# Fitting an antibody to a DUF3630 protein, one swap at a time

The target is a DUF3630 family protein from Carboxylicivirga, or possibly one domain of it. The site combines several helical stretches with two loops, and the binder is an antibody Fv, a pair of heavy-chain and light-chain variable domains.

Target sequence: MDLNIIFATMNKTSGDISELIKAHIQALDPYAEVIILFPQGTGLHEEIQVYVFTNEKVDFSLEQQYMDARYKVEIQSGQSLSLYTYSKEEWHQQFSETPIYQRVHCEGVCL

Starting antibody: VH: QVQLQESGPGLVKPSETLSLTCTVSGFSISYPAWHWVRQAPGKGLEWLGVINDGRNTHYNTPFTSRLTISVDTSKNQFSLKLSSVTAADTAVYYCARNLISYLDHWGQGTLVTVSS VL: EIVLTQSPDFQSVTPKEKVTITCRASQSTLTPVHWYQQKPDQSPKLLIKHTSTLESGIPSRFSGSGSGTDFTLTINSLEAEDAATYYCQQVYNKRFTFGQGTKLEIK

Computed backbone of the complex, before any changes:
């Protein structure tokens, strides 16, 4: 992988953080469901939130790779991100009645 | 604890449909991605396709017109149908579980011979 | 679509030697490479994930490295039980590709 070429190319297109998120997450996790919550207003922790739903809970090694992907997107976009990972089973079975589940699926942008 | 087991006829006649089932235990079939991979005698691994989230399929290009992968959630099984088979389709067929971007659990494999 | 080309196709090796197997991708991607071991008459088994992370239960004599188009699997002190065929694998555009395999035999 030539990170410098990718970095320079994506900086020239600089407006589409969704495409950066998709590119880095799909390289790591091609079958993950990814949903982005964009900030709606002012408030504590009102940054872009990226929810990633994986086939299984990630272990520590994979968590590090997700954090590296987040960092690369932050550098290339100039924007702060929060990244949250859940297994698909955990998310759809345990969280389906929560307010955050409703917000993610009603207001989020699916990639 | 996750276990996968292939089942189906070991002999299929040319021009007919090869049909296999993978029974999964220890994990729900609905949420992960599930693959079929085959290996002709003395040859390497050949990826056939994947079903993700019980509905989204992607097939290896040579098989797009002949291959169907489907899920039966009530039986915790996923299946392969390969139509219009020839002797070139003789192989050991494996089912496998996708974790992230790799196959972490494989079935034992089942030999299917295409012969008159 | 990518093609993964392994080298060598076959190698006969002496126990305790260091063995290196290469996997070259036809184009550079952001994706990691994974390695599988297949012993005779057995299903493949995941050996290394994400280019360099050993799967649980795999001996530490195995290691993986690489980036871009060039990836390697190394066995630092070969044991008789390591006689097997080794495959690299990548995912690109939601489709899997396996290398053609490298067969190791014991001299």
């Amino acid at each position: 992988m030539d990170l410098n070429i990718i970095f320079a190319t994506m900086n020239k297109t600089s407006g589409d953080i969704s495409e950066l998120i998709k590119a880095h997450i799909q390289a790591l996790d091609p079958y993950a469901e990814v949903i982005i919550l964009f900030p709606q207003g002012t408030g504590l922790h009102e940054e872009i939130q990226v929810y990633v739903f994986t086939n299984e809970k990630v272990d520590f090694s994979l968590e590090q790779q997700y954090m590296d992907a987040r960092y690369k997107v932050e550098i290339q976009s100039g924007q702060s991100l929060s990244l949250y990972t859940y297994s698909k089973e955990e998310w759809h079975q345990q969280f389906s009645e929560t307010p955050i589940y409703q917000r993610v699926h009603c207001e989020g942008v699916c990639l | 604890q996750v276990q996968l087991q292939e089942s189906g006829p070991g002999l299929v006649k040319p021009s007919e449909t090869l049909s296999l089932t993978c029974t999964v235990s220890g994990f729900s079939i609905s949420y992960p991605a599930w693959h079929w991979v085959r290996q002709a005698p003395g040859k390497g691994l050949e990826w056939l396709g994947v079903i993700n989230d019980g509905r989204n399929t992607h097939y290896n290009t040579p098989f797009t017109s002949r291959l169907t992968i489907s899920v039966d959630t009530s039986k915790n099984q996923f299946s392969l149908k390969l139509s219009s088979v020839t002797a070139a389709d003789t192989a050991v067929y494996y089912c496998a579980r996708n974790l992230i971007s790799y196959l972490d659990h494989w079935g034992q494999g089942t030999l299917v011979t295409v012969s008159s | 679509e990518i093609v993964l080309t392994q080298s060598p196709d076959f190698q006969s090796v002496t126990p305790k030697e260091k063995v290196t197997i290469t996997c070259r991708a036809s184009q550079s991607t952001l994706t990691p490479v994974h390695w599988y071991q297949q012993k005779p008459d057995q299903s493949p088994k995941l050996l290394i994930k994400h280019t360099s992370t050993l799967e649980s239960g795999i001996p530490s004599r195995f290691s993986g490295s690489g980036s871009g188009t060039d990836f390697t699997l190394t066995i630092n002190s070969l044991e008789a039980e390591d006689a097997a065929t080794y495959y690299c694998q990548q995912v690109y555009n939601k489709r899997f590709t396996f290398g053609q395999g490298t067969k190791l035999e014991i001299k």

One target loop carries Asp29, Pro30 and Tyr31, and the other Asn55 and Glu56. The helices contribute residues including Ala27, Leu62 and Lys88. Numbering runs sequentially along each chain, without a special antibody scheme.

All structures and binding effects here are computed predictions, not measurements. Each mutant is compared with the template, meaning the best design so far.

## The light-chain loops and heavy-chain CDR-H1

Would the light-chain T53H mutant be expected to bind less well than the template? Yes, far less well. Thr53, in CDR-L2, hydrogen bonds to target Ser61, while the histidine mutant has no reliable predicted placement on the target. An imidazole ring may be unable to stand in for the short reach of a hydroxyl, and threonine stays.

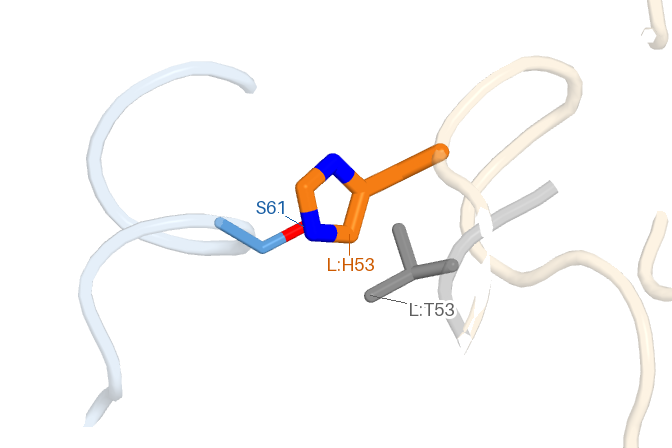
Light-chain T53H beside target Ser61, with the old side chain in gray, the new one in orange and the target in blue. These views use one predicted model apiece and draw its polar contacts as dashes; the text counts only contacts that most of the models share.

True or false: heavy-chain A33F is predicted to favor binding. False; it strongly disfavors it. Ala33, in CDR-H1, rests its methyl group against target Tyr31. With phenylalanine there, it becomes unclear how the antibody would dock. Aromatic rings often pair well, but this spot probably lacks room for another.

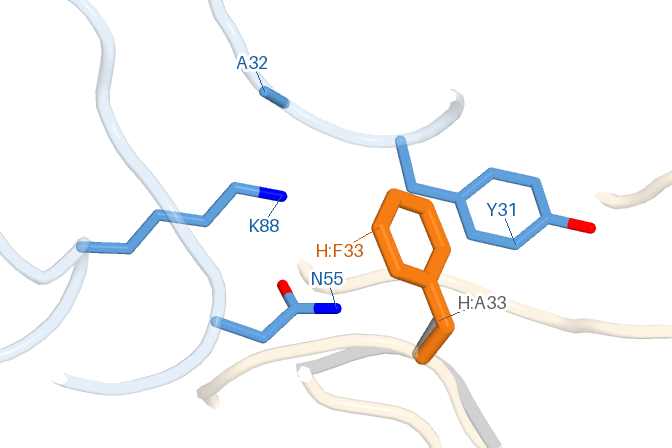
Heavy-chain A33F, laid onto the template's pose, with target Tyr31, Ala32, Asn55 and Lys88.

Does predicted binding survive light-chain S28F intact? Yes, it is about the same. Neither serine nor phenylalanine keeps up a contact with the target from this CDR-L1 position, which may be why the extra bulk matters so little. Elsewhere, heavy-chain Asn52 loses its hydrogen bond to target Lys88 at no evident cost. The template keeps serine.

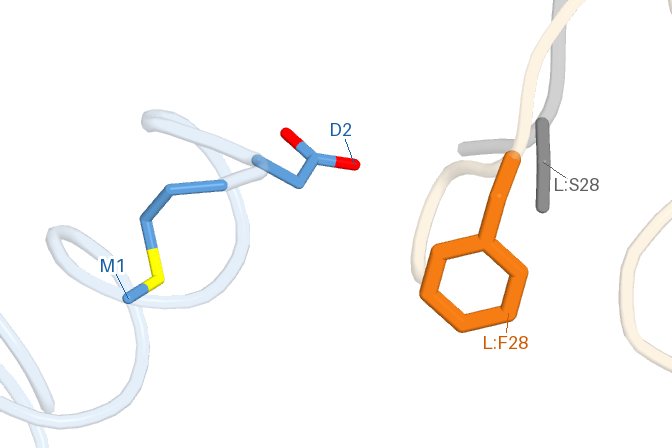
Light-chain S28F with target Met1 and Asp2.

In terms of predicted binding, is heavy-chain A33N an improvement or a regression? A large regression. Alanine's contact with target Tyr31 gives way to a complex too uncertain to interpret. Asparagine is polar and much smaller than phenylalanine, but both are bigger than alanine, which points to size as the shared problem.

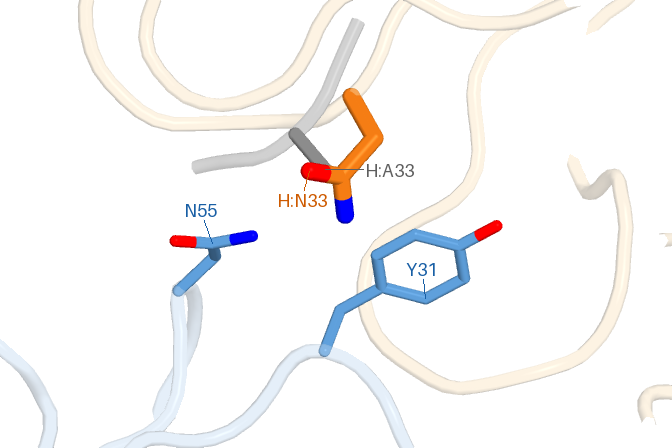
Heavy-chain A33N with target Tyr31 and Asn55.

## Around target Leu62, Asn55 and Tyr31

Would heavy-chain I100L weaken predicted binding? No, it improves it, and this mutant becomes the template. In CDR-H3, Ile100 lies against target Asp29, Thr54 and Leu62. Leucine keeps the Asp29 and Leu62 contacts and lets go of Thr54, so added contact does not explain the gain. The two side chains are equal in size, and leucine's branch, one carbon farther from the backbone, may simply fit more comfortably.

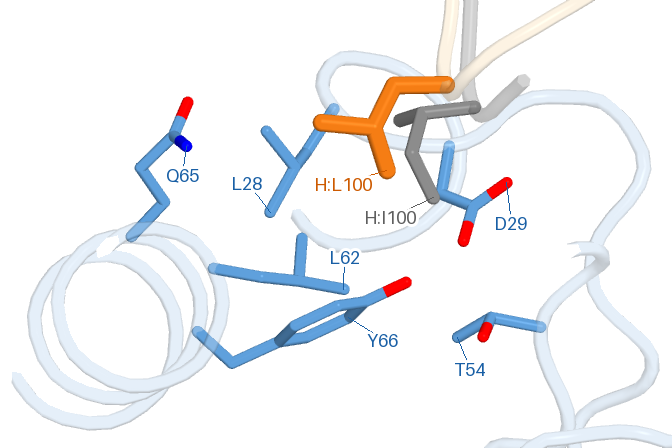
Heavy-chain I100L among target residues including Asp29, Thr54 and Leu62.

True or false: heavy-chain F27Y would favor binding in the model. False; predicted binding is essentially unaffected. In the current template, Phe27 of CDR-H1 only grazes target Asn55. Tyrosine hydrogen bonds to that residue's backbone and to target Glu56. Such bonds replace ones the same groups could make with water, which may leave little net benefit. The swap is not carried forward.

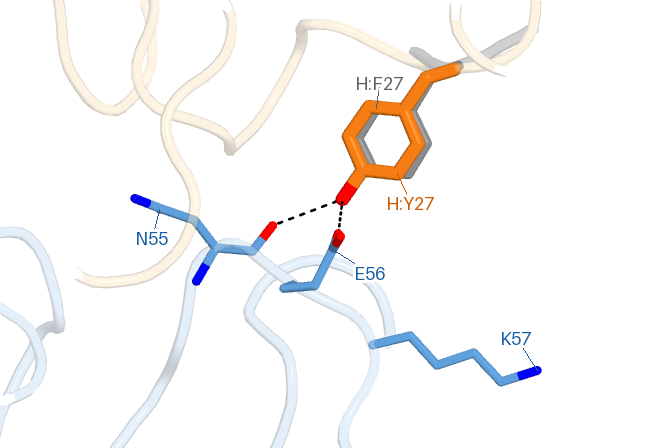
Heavy-chain F27Y with target Asn55, Glu56 and Lys57.

Does modelled binding hold up after heavy-chain P32G? Yes, and it improves, so glycine joins the template. Both residues merely brush target Asn55 from this CDR-H1 position, but heavy-chain Leu100 now also reaches target Leu28. Proline restricts the backbone and glycine frees it, so the gain may come from letting the loops settle differently.

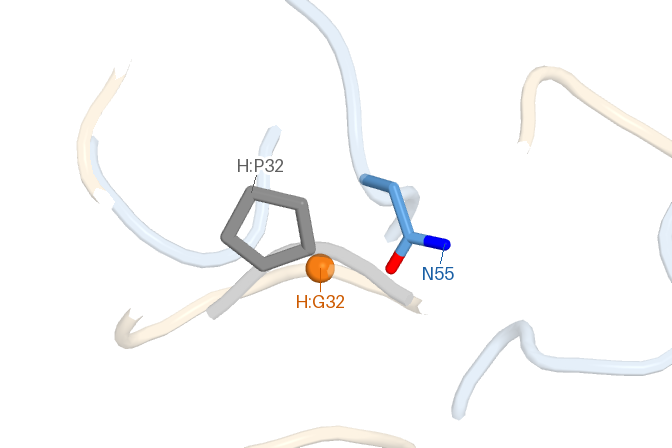
Heavy-chain P32G beside target Asn55.

Is heavy-chain A33L a step forward or back for predicted binding? A long step back. Ala33 still sits against target Tyr31 in the template, whereas the leucine mutant finds no dependable binding arrangement. Aromatic, polar and aliphatic replacements have now fared alike, suggesting that space is tight even with a flexible glycine next door.

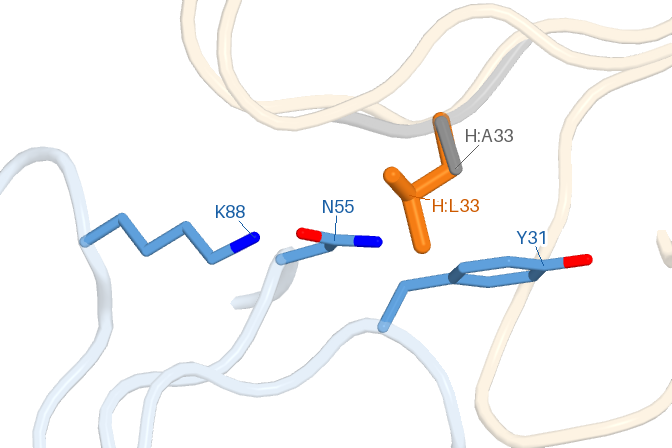
Heavy-chain A33L, laid onto the template's pose, with target Tyr31, Asn55 and Lys88.

## Target Lys88 and the Pro30 loop

Would the heavy-chain D53Y mutant be expected to bind less well than the template? Yes, by a wide margin. Asp53, in CDR-H2, lies against target Lys88 and forms a salt bridge with it. Tyrosine removes the negative charge and adds a large ring. Either could be responsible, since the mutant's structure is too uncertain to separate them.

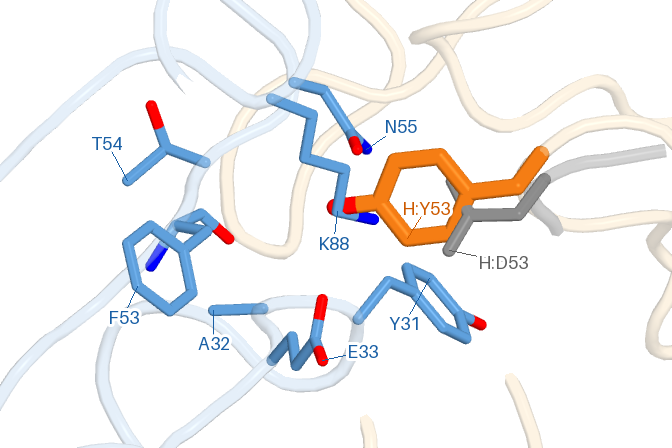
Heavy-chain D53Y, laid onto the template's pose, with target residues including Tyr31, Glu33, Asn55 and Lys88.

True or false: heavy-chain S101T helps predicted binding. False; it hurts it badly. Ser101, in CDR-H3, nestles against target Pro30, and the threonine mutant cannot be placed with confidence. Threonine keeps the hydroxyl and adds only a methyl group, but branching so close to the backbone may be awkward for this loop.

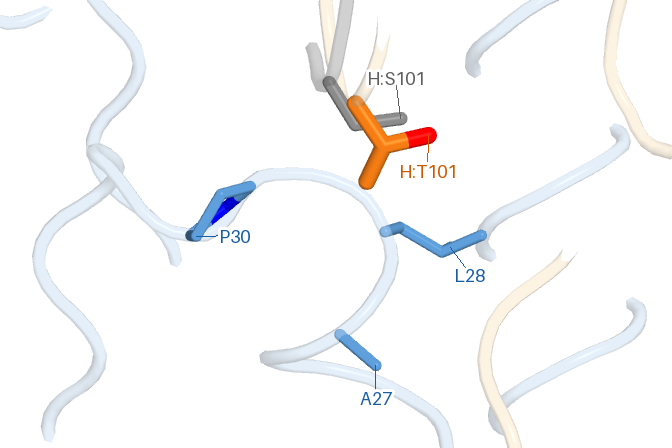
Heavy-chain S101T with target Ala27, Leu28 and Pro30.

Does predicted binding come through heavy-chain D53W intact? No, it weakens sharply. Tryptophan cannot reproduce aspartate's salt bridge to target Lys88, and no trustworthy complex emerges. An aromatic face can attract a lysine's positive charge, but here that appears to be a poor substitute for a compact carboxylate.

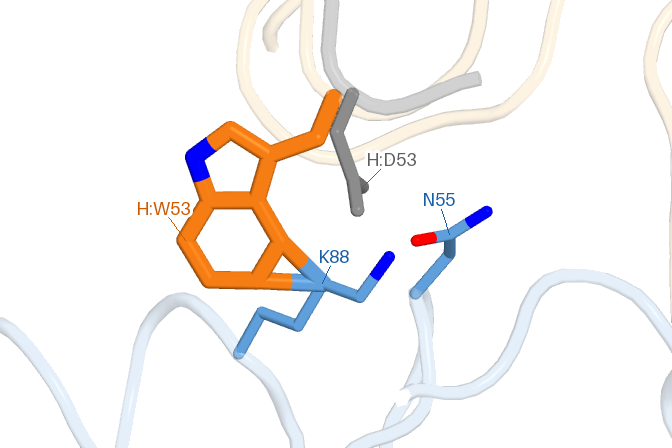
Heavy-chain D53W with target Asn55 and Lys88.

For computed binding, is light-chain K94Y an improvement or a regression? A severe regression. Lys94, in CDR-L3, hydrogen bonds to the backbone of target Pro30, lies along target Tyr31 and bonds to that tyrosine through its own backbone. The mutant's position on the target is unresolved. A rigid ring probably cannot follow the path of lysine's slender, flexible chain.

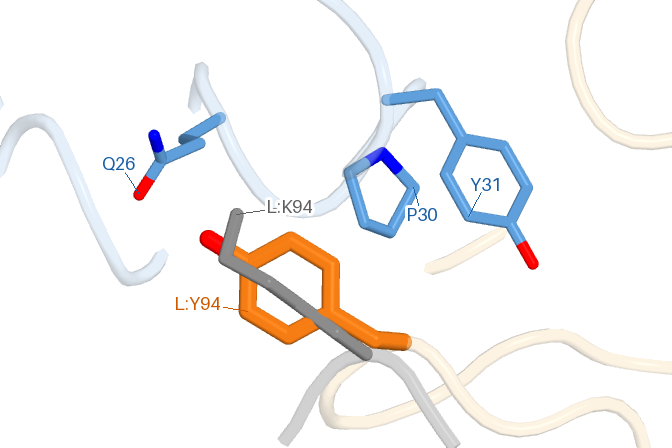
Light-chain K94Y with target Gln26, Pro30 and Tyr31.

## Heavy-chain CDR-H3 and CDR-H2

Would heavy-chain N98T be predicted to bind less well than the template? Yes, much less well. Asn98, in CDR-H3, touches target Tyr31, and so does the threonine that replaces it. The contacts therefore do not explain the drop, and asparagine stays.

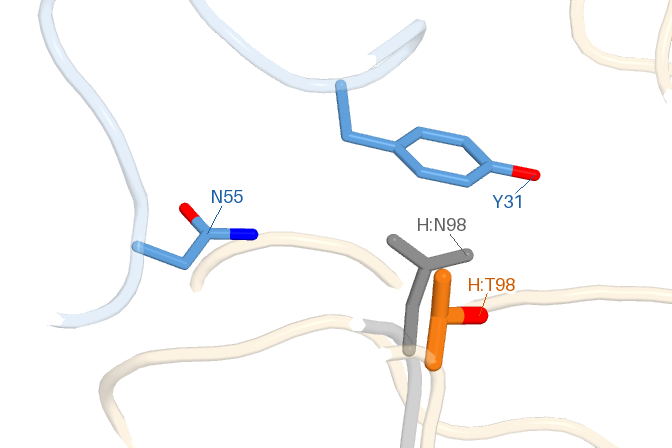
Heavy-chain N98T with target Tyr31 and Asn55.

True or false: heavy-chain L99S is expected to favor binding. True, and this mutant becomes the template. Leu99, in CDR-H3, holds a greasy side chain against charged target Glu56. Serine hydrogen bonds to it instead, plausibly a better match for a carboxylate. The surroundings shift too: heavy-chain Leu100 gains contact with target Glu56 and loses target Leu28, while light-chain His50 parts from target Gln65.

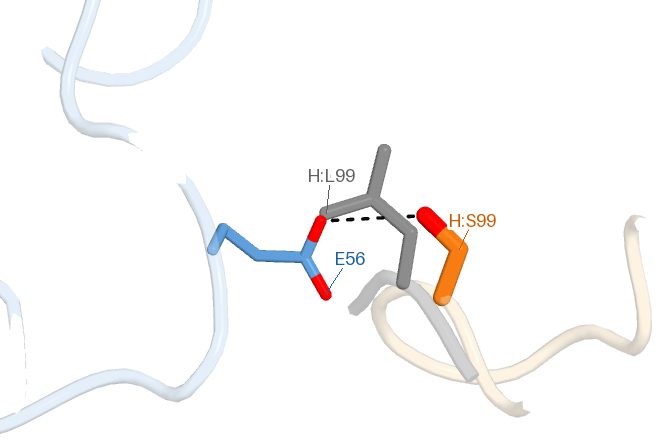
Heavy-chain L99S beside target Glu56.

Does predicted binding survive heavy-chain D53Y intact on this updated template? No, it weakens, though less drastically than before. This time the tyrosine can be seen lying against target Lys88 and His92. Aspartate's salt bridge is gone, however, and heavy-chain Ala33 loses touch with target Tyr31. The new packing apparently does not repay those losses.

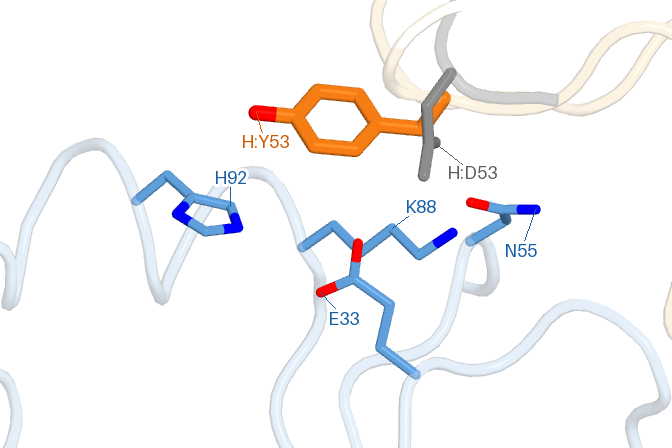
Heavy-chain D53Y with target Glu33, Asn55, Lys88 and His92.

Is heavy-chain S101D a gain or a loss for modelled binding? A large loss. Serine sits against target Pro30, while the aspartate mutant has no convincing docked structure. A short, charged side chain may have to shed water beside the nonpolar proline without finding a partner in return.

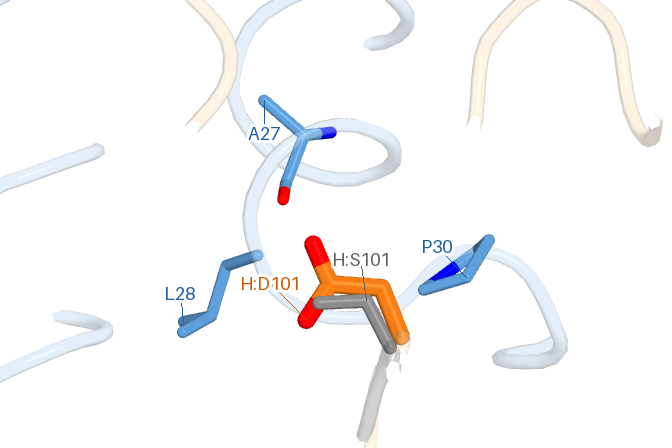
Heavy-chain S101D, laid onto the template's pose, with target Ala27, Leu28 and Pro30.

Would heavy-chain S101R lower predicted binding relative to the template? Yes, it would, so serine stays. Arginine keeps the contact with target Pro30, adds one with target Leu28 and hydrogen bonds to the backbone of target Ala27. Meanwhile, light-chain Leu30 loses target His24. Arginine's flexibility may explain why it does less harm than threonine or aspartate, but the position seems best suited to something as small as serine.

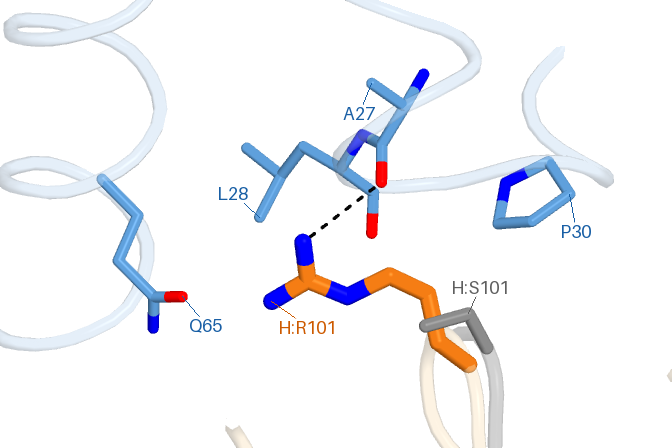
Heavy-chain S101R with target Ala27, Leu28, Pro30 and Gln65.

## The whole interface

The best design in the series carries heavy-chain P32G, L99S and I100L, with the light chain unchanged. It is predicted to bind far better than the starting antibody, and its interface is modelled with confidence.

Final antibody: VH: QVQLQESGPGLVKPSETLSLTCTVSGFSISYGAWHWVRQAPGKGLEWLGVINDGRNTHYNTPFTSRLTISVDTSKNQFSLKLSSVTAADTAVYYCARNSLSYLDHWGQGTLVTVSS VL: EIVLTQSPDFQSVTPKEKVTITCRASQSTLTPVHWYQQKPDQSPKLLIKHTSTLESGIPSRFSGSGSGTDFTLTINSLEAEDAATYYCQQVYNKRFTFGQGTKLEIK

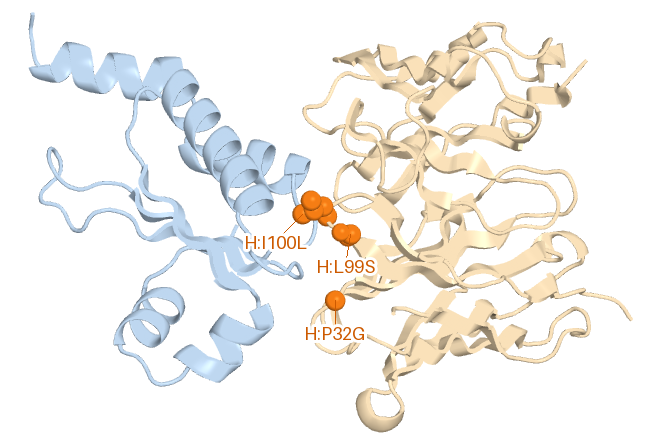
The final complex, with the target in pale blue, the antibody in pale orange and the side chains that differ from the start as orange spheres.

The predictions favor a binder that fits closely around target Pro30 and Tyr31. Heavy-chain Ala33, His35, Val50, Asn52 and Asn98 surround the tyrosine together with light-chain Lys94 and Phe96, while heavy-chain Ser101 and light-chain Val91 meet the proline. Of these, heavy-chain positions 33 and 101 do best small, heavy-chain 98 prefers asparagine to threonine, and light-chain 94 prefers flexible lysine to tyrosine.

Around that center, the favored heavy chain offers an acid at 53 for target Lys88, a small hydrogen bond donor at 99 for target Glu56, leucine at 100 against target Asp29 and Leu62, and glycine over proline at 32. On the helices, heavy-chain Tyr31 meets target Lys88 and Glu89, and light-chain Leu30 and Thr31 cover target Ala23, His24 and Ala27.

The predictions argue against enlarging heavy-chain Ala33 or Ser101, or trading the heavy-chain Asp53 salt bridge for an aromatic ring. They also disfavor histidine at light-chain 53, even though the threonine there is no longer among the final contacts. Extra contacts alone are a poor guide at this site, where predicted binding appears to depend more on matching the size and polarity of each side chain to its surroundings.